Reshaping a minibinder against a DNA transposition protein

The surface our binder covers belongs to a DNA transposition protein from Chitinibacteraceae. It runs from a loop near the start of the chain, along an exposed strand, and onto neighbouring helices, where hydrophobic side chains lie beside positively charged ones.

Here is the target, possibly a single domain of the protein: MKMETFDLSEMQPMAMQIGELPDTVQEIAVVVGLPAALKMVRQYGGTSLHIPQGKHRLGKSRYEELAQLIGADEIQRLAEHFRGCDAIYIPRCAKILRAMRDEAIRSEFDEYTREESANRAVTKLARDHDLCERRVWEILKG

Here is our 64-residue starting binder: MKEYKVRGEVTNEGGEIFEIEEIRDSDDSVQELAFEMAIEGLEEAYKKLGQQLKSIAVWIKRIN

Modelled complex:
């Protein structure tokens, strides 16, 4: 039950454009949808995952696990897409969250520098995101 | 358990917005909770806005 609107100025923001996700995650998301892709990242992040080709073969327990996680239709589409591949590497959660943070920093920098110097913007961004200024500059350089 | 105010906003390509706000208990880090909120927000947004989603934003604050 929703009780009241929060004061967002006191909260840590994290934002993501879907096109800024790691290539592997984007590829999976095109096939099965972004929520399912992120569920796979949560469950299998940091591992190489073999996509089973059917539910009645040696990969049955993995097939059932994935079907429960993302749906039977989705795993079928994923199996067809990765047909012939041995395994795919699934990025860790931290990498995805880092990508979200970095995009927010770039967007906020563009906005801040409309009114103030780059050095002042970097100081604010470092404070806002709990980073040192050197790390913020590294993020802005790409 | 740690207690957080969390808000998610998902926008589709047509400019429609799905919003969720709640207080949530979690022992996870802020980054892990943000990831979980993004997944939940996208799932609900897919049901209500369709699958042409453009962006997700999450706000989190620990309150205890």
């Amino acid at each position: 039950m929703k009780m009241e609107t929060f004061d967002l100025s006191e909260m840590q923001p994290m934002a993501m454009q879907i096109g800024e996700l790691p290539d592997t995650v984007q590829e999976i998301a095109v096939v099965v949808g972004l929520p399912a892709a992120l569920k796979m990242v949560r469950q299998y992040g940091g591992t190489s995952l073999h996509i089973p080709q059917g539910k009645h073969r040696l990969g049955k327990s993995r097939y059932e696990e994935l079907a429960q996680l993302i749906g039977a239709d989705e795993i079928q589409r994923l199996a067809e897409h990765f047909r012939g591949c041995d395994a795919i590497y699934i990025p860790r959660c931290a990498k995805i969250l880092r990508a979200m943070r970095d995009e927010a920093i770039r967007s906020e920098f563009d906005e801040y520098t409309r009114e103030e110097s780059a050095n002042r913007a970097v100081t604010k961004l470092a404070r806002d995101h709990d980073l040192c200024e050197r790390r913020v500059w590294e993020i802005l350089k790409g | 358990m740690k207690e957080y105010k969390v808000r998610g906003e998902v926008t589709n390509e047509g400019g429609e917005i799905f919003e969720i706000e709640e207080i949530r208990d979690s022992d996870d880090s802020v980054q892990e909770l943000a990831f979980e909120m993004a997944i939940e927000g996208l799932e609900e947004a897919y049901k209500k806005l369709g699958q042409q989603l453009k962006s997700i934003a999450v706000w989190i604050k620990r309150i205890n």

Every structure and outcome we discuss is computed, with no measured affinity behind it.

The binder's third strand pairs with the target's strand through backbone hydrogen bonds to Gln12, Met14, Met16 and the adjoining Ile18. Its helix lies against the target's helices, while its first two strands meet the target's early loop. Each round makes replacements in the baseline, our best binder so far.

1. We begin with Glu32 to Asp in the helix and Ser55 to Ala in the third strand. Glu32 grazes target Leu97, and Ser55 rests on target Gln17. Against the baseline, the pair is predicted to leave binding about unchanged, so we keep the starting design. Asp32 still grazes that leucine and Ala55 only brushes the target's strand, suggesting that the serine's contact matters little.

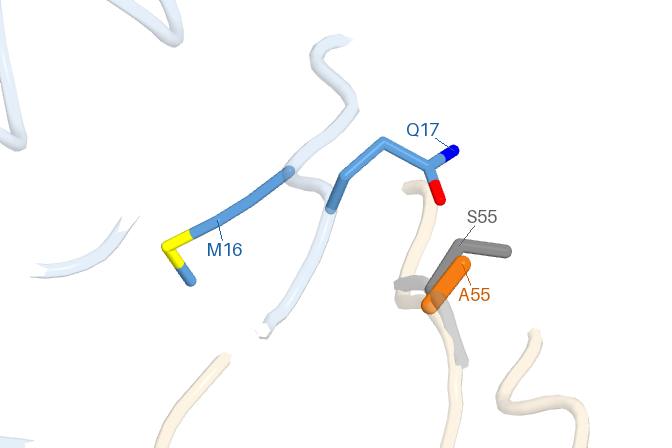
Ser55 to Ala beside target Met16 and Gln17, with the old side chain gray, the new one orange and target residues blue. The close-ups each come from a single predicted structure, whose polar contacts are dashed; only those that persist from model to model count as bonds in the text.

2. Next come Lys5 to Tyr in the first strand and Ile56 to Leu in the third. Lys5 touches target Phe6, while Ile56 both lies against target Met16 and bonds to its backbone. What this does to modelled binding is leave it much as it is, and the baseline stays. Tyr5 also reaches target Leu8 and Met11, Leu56 keeps only the backbone bond, and the binder shifts. Gains and losses may cancel.

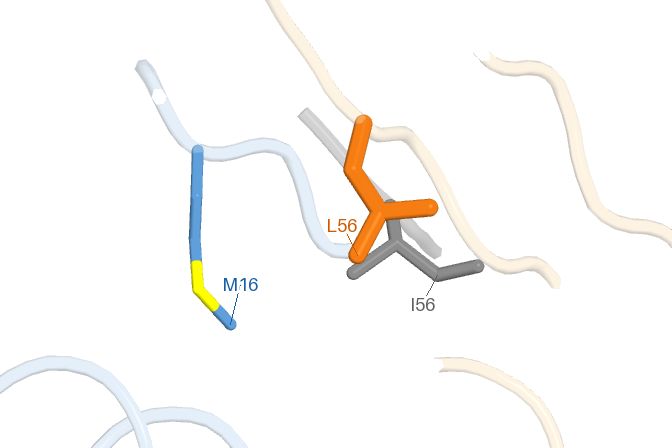
Ile56 to Leu beside target Met16.

3. We try Glu21 to Met in the second strand and Lys61 to Arg in the third. Glu21 touches target Thr5 and Phe6, hydrogen bonding to the latter's backbone, and Lys61 meets target Glu10 and Met11. Introduced into this binder, the replacements are roughly neutral for predicted binding, and we set them aside. Met21 still touches target Phe6, and Arg61 meets target Leu8 and Met11. The glutamate's hydrogen bond seems dispensable.

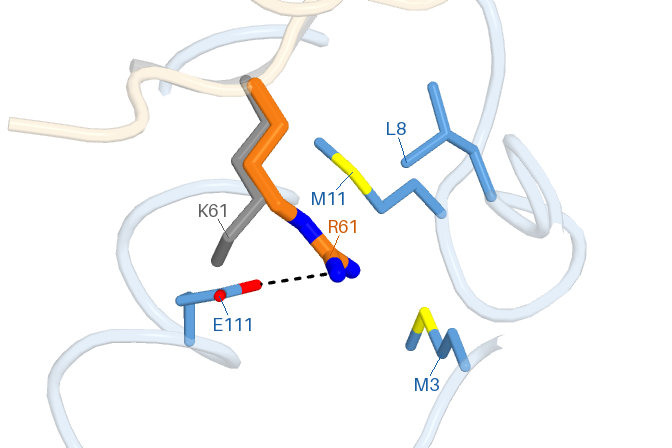
Lys61 to Arg near target Leu8 and Met11, with the old binder overlaid on the new pose.

4. Now take Glu36 to Arg in the helix and Val58 to Glu in the third strand. Glu36 skims target Arg42, and Val58 pairs with the backbone of target Met14. Due to these replacements, the modelled interaction is undermined, and we drop them. The binder has no reliable placement. Charge repulsion at position 36 could be responsible, as could a charge in the hydrophobic surroundings of 58.

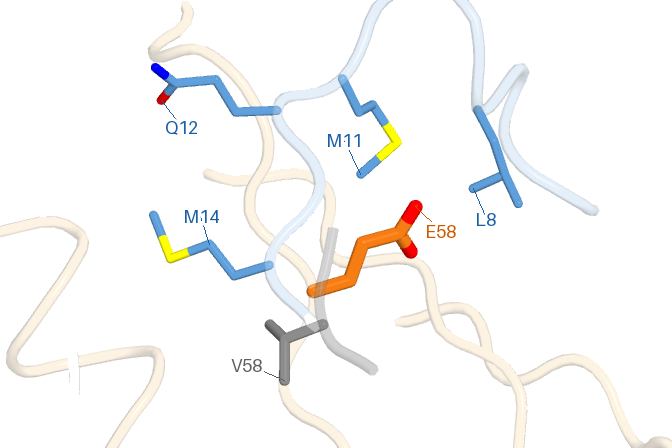
Val58 to Glu, overlaid on the earlier pose near target Met11, Gln12 and Met14.

5. This round pairs Lys5 to Phe with Lys54 to Trp. Lys5 rests on target Phe6, and Lys54, in the third strand, bonds to the backbone of target Ile18. Against the baseline, we are left with a binder predicted to be about as good, so neither is kept. Phe5 preserves its contact, while Trp54 loses the backbone bond and only grazes target Leu34. New contacts elsewhere may compensate.

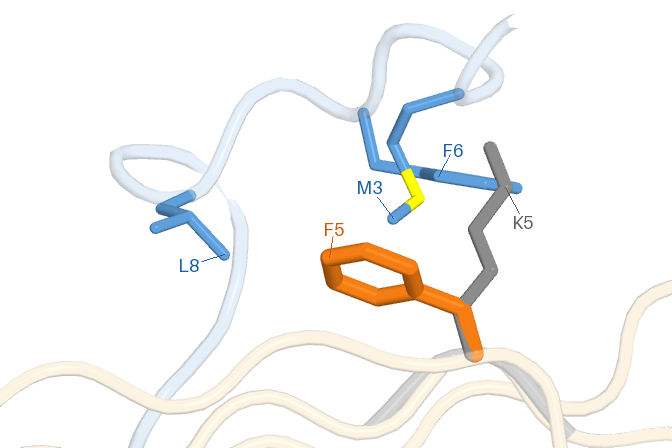
Lys5 to Phe near target Met3, Phe6 and Leu8, with the old binder overlaid on the new pose.

6. Consider Glu21 to Pro with Ile60 to Arg. Glu21 meets target Thr5 and Phe6, and Ile60, in the third strand, pairs with target Gln12. What these do to predicted binding is weaken it, and both are discarded. No dependable complex emerges. Proline lacks a backbone amide hydrogen and may disturb the binder's sheet, though we cannot separate its effect from the arginine's.

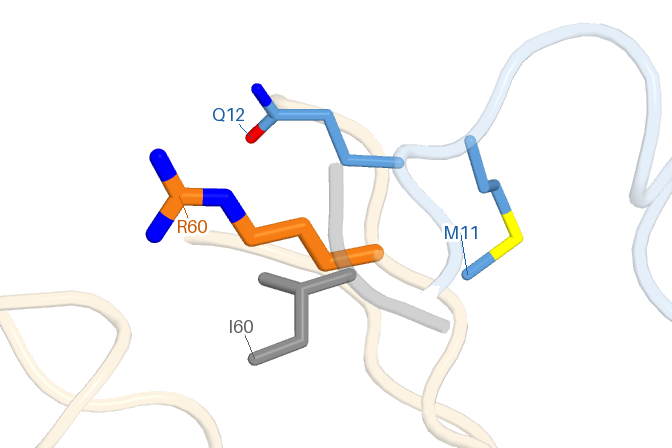
Ile60 to Arg, overlaid on the earlier pose near target Met11 and Gln12.

7. In the helix, we change Gln31 to Asp and Ile39 to Gln. Gln31 touches target Leu97, and Ile39 lies against target Leu38, Lys39 and Arg42. Introduced together, they are a setback for computed binding, and the baseline stands. The binder's position becomes uncertain, perhaps because more polar side chains suit these leucines poorly.

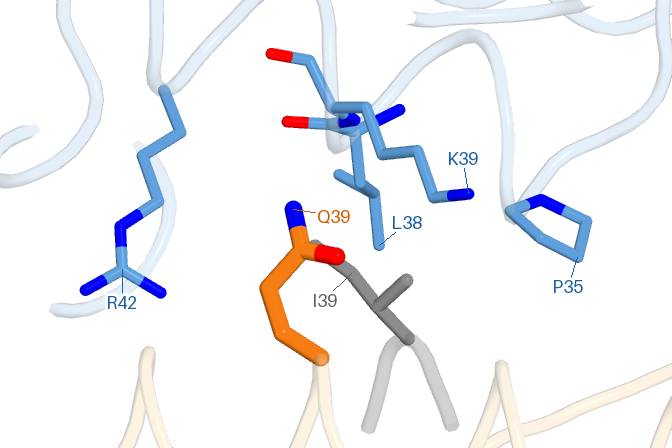
Ile39 to Gln among target Pro35, Leu38, Lys39 and Arg42.

8. We turn to Leu42 to Phe in the helix and Gln51 to Arg in the following loop. Leu42 touches target Leu34 and Pro35, while Gln51 has no consistent partner. Due to this pair, the predicted interaction is greatly reinforced, and both enter the baseline. Phe42 keeps the leucine's contacts and extends to target Met16, Ile18 and Leu38, whereas Arg51 merely brushes target Gly33. The ring plausibly fills a hydrophobic hollow between the target's strand and helix, although this round cannot divide the credit.

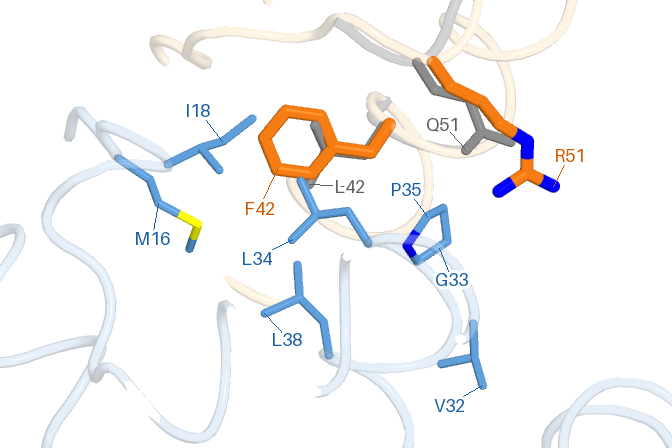
Leu42 to Phe and Gln51 to Arg, with target Met16, Ile18, Gly33, Leu34, Pro35 and Leu38.

9. Next we make Val6 to Leu in the first strand and Ile56 to Val. Val6 grazes target Phe6, and Ile56 bonds to the backbone of target Met16. Against the new baseline, these are predicted to leave a poorer binder, so we discard them. Leu6 has no lasting contact, and Val56 keeps the bond. Binder Phe42 loses target Met16, hinting that other side chains help seat the ring.

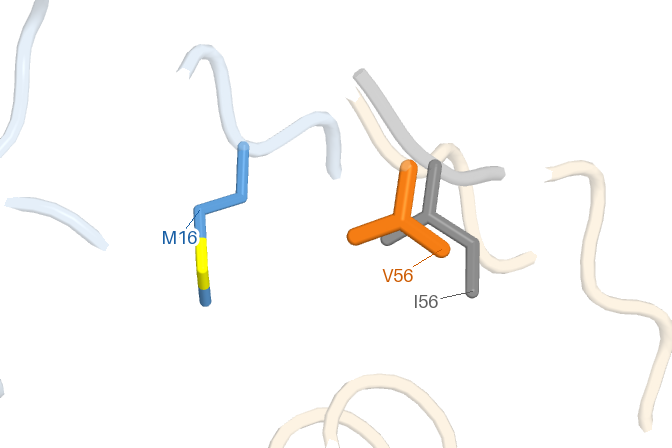
Ile56 to Val beside target Met16.

10. Here we have Val6 to His and Phe42 to Ile. Val6 skims target Phe6, while Phe42 spans the hollow from target Met16 to Leu38. What this does to computed binding is weaken it sharply, and neither stays. His6 brushes target Leu8, and Ile42 reaches only target Leu34 and Pro35, as the original leucine does. That supports the idea that the ring's reach matters.

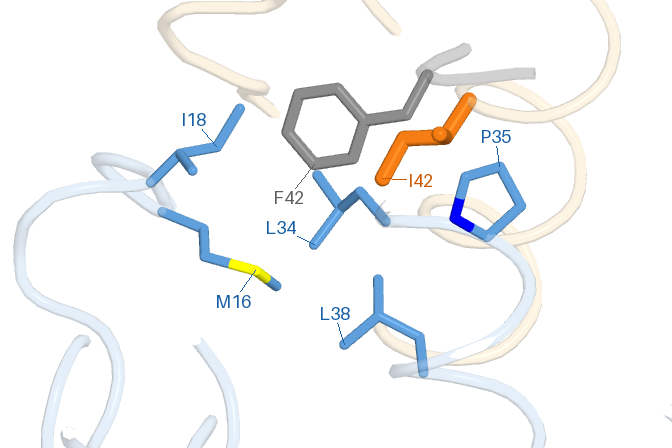
Phe42 to Ile among target Met16, Ile18, Leu34, Pro35 and Leu38.

11. We combine Phe42 to Met with Ala57 to Tyr. Phe42 occupies the hollow, and Ala57, in the third strand, touches target Pro13. Introduced into this binder, they are a large setback for predicted binding, and we drop both. With no trustworthy placement, we have no contacts to read. Flexible methionine may substitute poorly for a flat ring, but the tyrosine could also contribute.

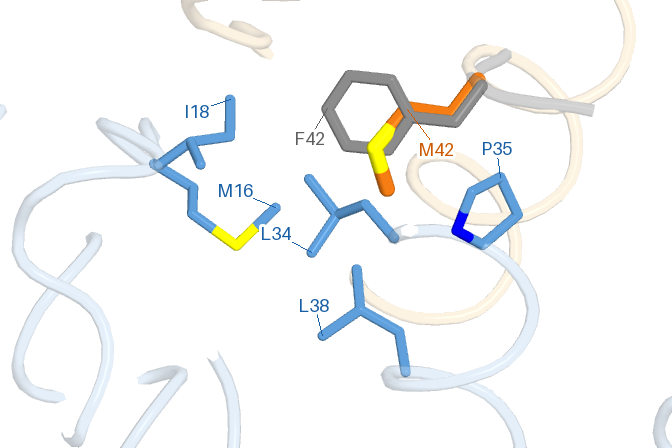
Phe42 to Met among target Met16, Ile18, Leu34, Pro35 and Leu38.

12. Now come Glu36 to Arg and Phe42 to Trp. In this baseline, Glu36 forms a salt bridge with target Arg42, and Phe42 sits in the hollow. Due to these replacements, the modelled interaction is severely undermined, and the baseline holds. The binder finds no convincing position. Tryptophan may be too bulky here, and the charge reversal would set arginine against arginine.

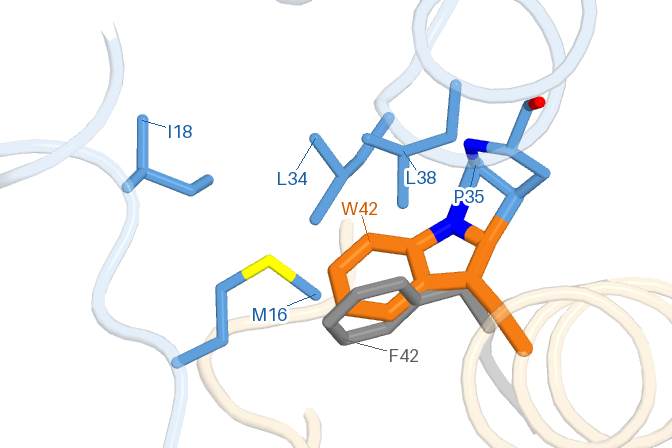
Phe42 to Trp among target Met16, Ile18, Leu34, Pro35 and Leu38.

13. We try Val30 to Ile in the helix and Trp59 to Tyr in the third strand. Val30 touches target Met14, and Trp59 lies against target Leu8, Met11 and Pro13. Against the baseline, the pair is predicted to leave an essentially unchanged binder, and is not adopted. Both new side chains keep the same partners, so a smaller ring seems adequate at 59 in this setting.

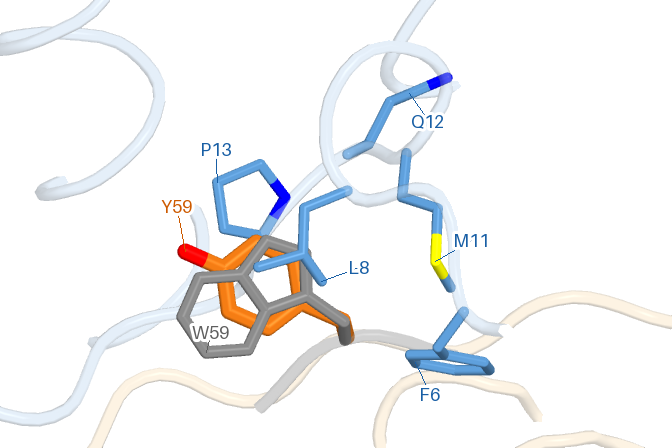
Trp59 to Tyr near target Phe6, Leu8, Met11 and Pro13.

14. Take Glu43 to Tyr in the helix, with Ala57 to Tyr. Glu43 touches target Pro35 and forms a salt bridge with target Lys39, while Ala57 meets target Pro13. What these do to expected binding is weaken it greatly, and we keep neither. The complex cannot be placed reliably. Losing the salt bridge is a plausible cause, but Tyr57 also appears in round 11 and remains a suspect.

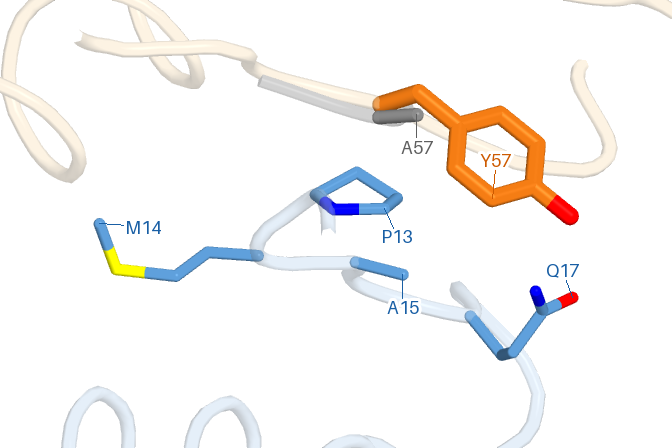
Ala57 to Tyr, overlaid on the earlier pose near target Pro13, Met14, Ala15 and Gln17.

15. In the binder's loops, we change Leu53 to Met and Ile63 to Gln. Leu53 grazes target Ile18, and Ile63 has no regular partner. Introduced together, these are a major setback for modelled binding, and both are dropped. Their own contacts look the same, yet binder Phe42 loses target Met16 and Ile18. The effect may be indirect, through how the ring is supported.

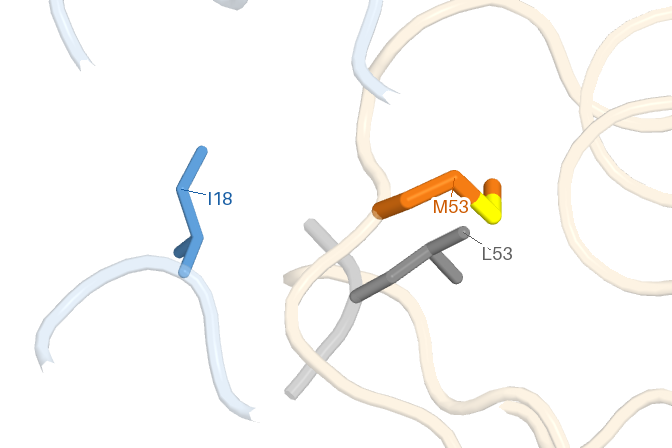
Leu53 to Met beside target Ile18.

16. We now pair Ile56 to Val with Trp59 to Tyr. Ile56 bonds to the backbone of target Met16, and Trp59 covers target Leu8, Met11 and Pro13. Due to this combination, the predicted interaction is strongly undermined, so the baseline stays. Those contacts all survive, Val56 adds packing against target Met16, and binder Ala57 loses target Pro13. The contacts do not explain so large a decline.

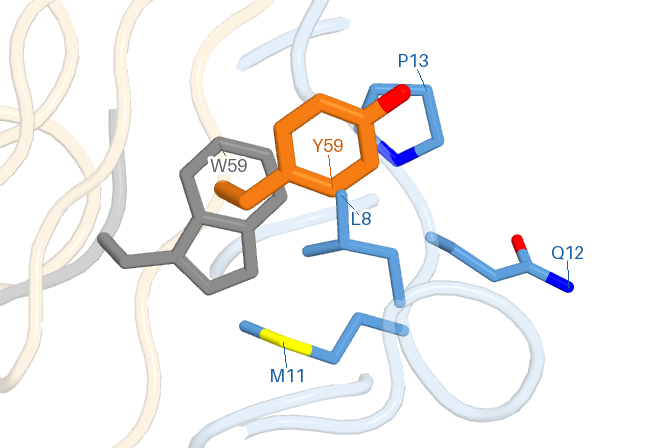
Trp59 to Tyr near target Leu8, Met11, Gln12 and Pro13.

17. Next are Val6 to Ala and Ala57 to Trp. Val6 brushes target Phe6, and Ala57 touches target Pro13. Against the baseline, these are predicted to leave a better binder, and we carry both forward. Trp57 keeps the proline contact and reaches target Ala15 on the strand and Ala104 and Ser107 on a helix. Ala6 makes only glancing contacts, and binder Lys61 gains a salt bridge with target Glu10. The broad indole may help by bridging strand and helix, though it is not tested alone.

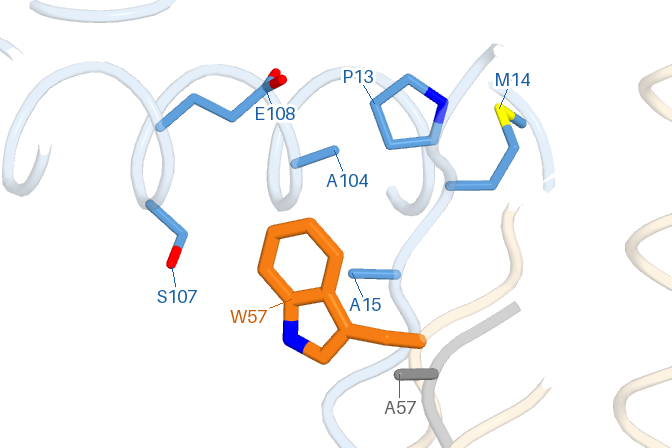
Ala57 to Trp near target Pro13, Ala15, Ala104 and Ser107.

18. We change Tyr46 to Glu in the helix, and Trp57 to Met. Tyr46 rests on target Gly33 and Pro35 and hydrogen bonds to the backbone of target Leu34, while Trp57 spans the target's strand and helix. What this does to predicted binding is weaken it, and neither is kept. Glu46 retains only target Pro35, and Met57 only target Pro13. Losing either ring could account for the result.

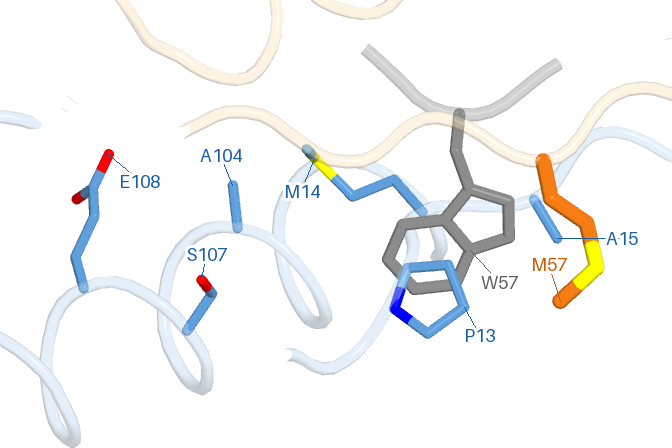
Trp57 to Met near target Pro13, Ala15, Ala104 and Ser107.

19. We pair Trp57 to Met with Trp59 to Tyr. Trp57 touches target Pro13, Ala15, Ala104 and Ser107, and Trp59 meets target Leu8, Met11 and Pro13. Introduced into this binder, they are a setback for computed binding, and the baseline stands. Tyr59 keeps its partners, while Met57 touches only target Ala15. That points toward lost reach at 57, although round 16 warns us against assuming Tyr59 is harmless.

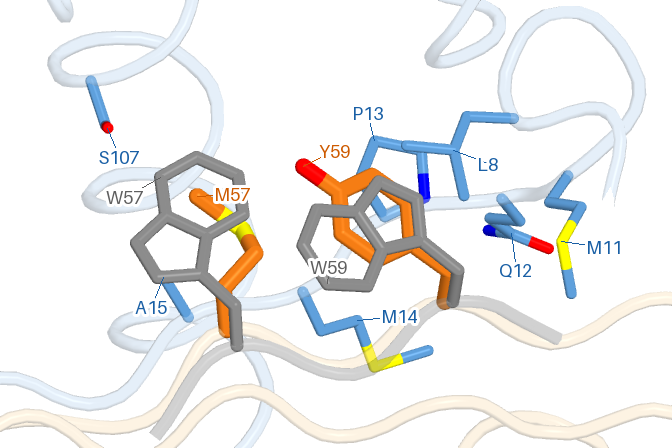
Trp57 to Met and Trp59 to Tyr, with target Leu8, Met11, Pro13, Ala15 and Ser107.

Our best design is therefore the one from round 17, carrying Val6 to Ala, Leu42 to Phe, Gln51 to Arg and Ala57 to Trp. It is predicted to bind far better than the starting design, with a confidently modelled interface.

Here is its sequence: MKEYKARGEVTNEGGEIFEIEEIRDSDDSVQELAFEMAIEGFEEAYKKLGRQLKSIWVWIKRIN

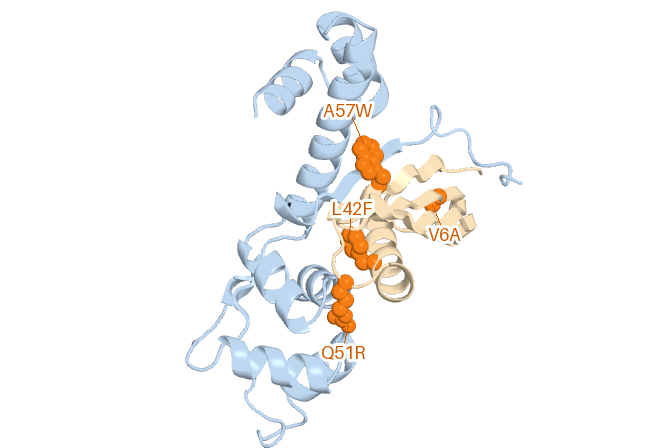
The whole final complex, with the target pale blue, the binder pale orange and side chains that differ from the start as orange spheres.

So what does this target want? The predictions favor a binder strand that pairs with the target's backbone through positions 54, 56, 58 and 60. Along it they favor tryptophan at 57, reaching across to a target helix, and an aromatic ring at 59, where tryptophan is the safer choice. On the binder's helix, the clearest preference is phenylalanine at 42, in the hollow lined by target Met16, Ile18, Leu34, Pro35 and Leu38. Around it, the favored design keeps hydrophobic Ile39, the ring and hydrogen bond of Tyr46, and acidic Glu36 and Glu43 opposite target Arg42 and Lys39. Binder Phe35 also packs broadly against the target's helices, though no round tests it.

The predictions argue against aliphatic or bulkier residues at binder position 42, valine at 56, and methionine or tyrosine at 57. They also discourage arginine at 36, charges at 58 or 60, proline at 21, and more polar residues at 31 or 39. Each warning rests on paired replacements, so individual blame is uncertain. Even residues that hardly meet the target deserve care, since predicted binding can fall when replacing them appears to unseat the binder's Phe42.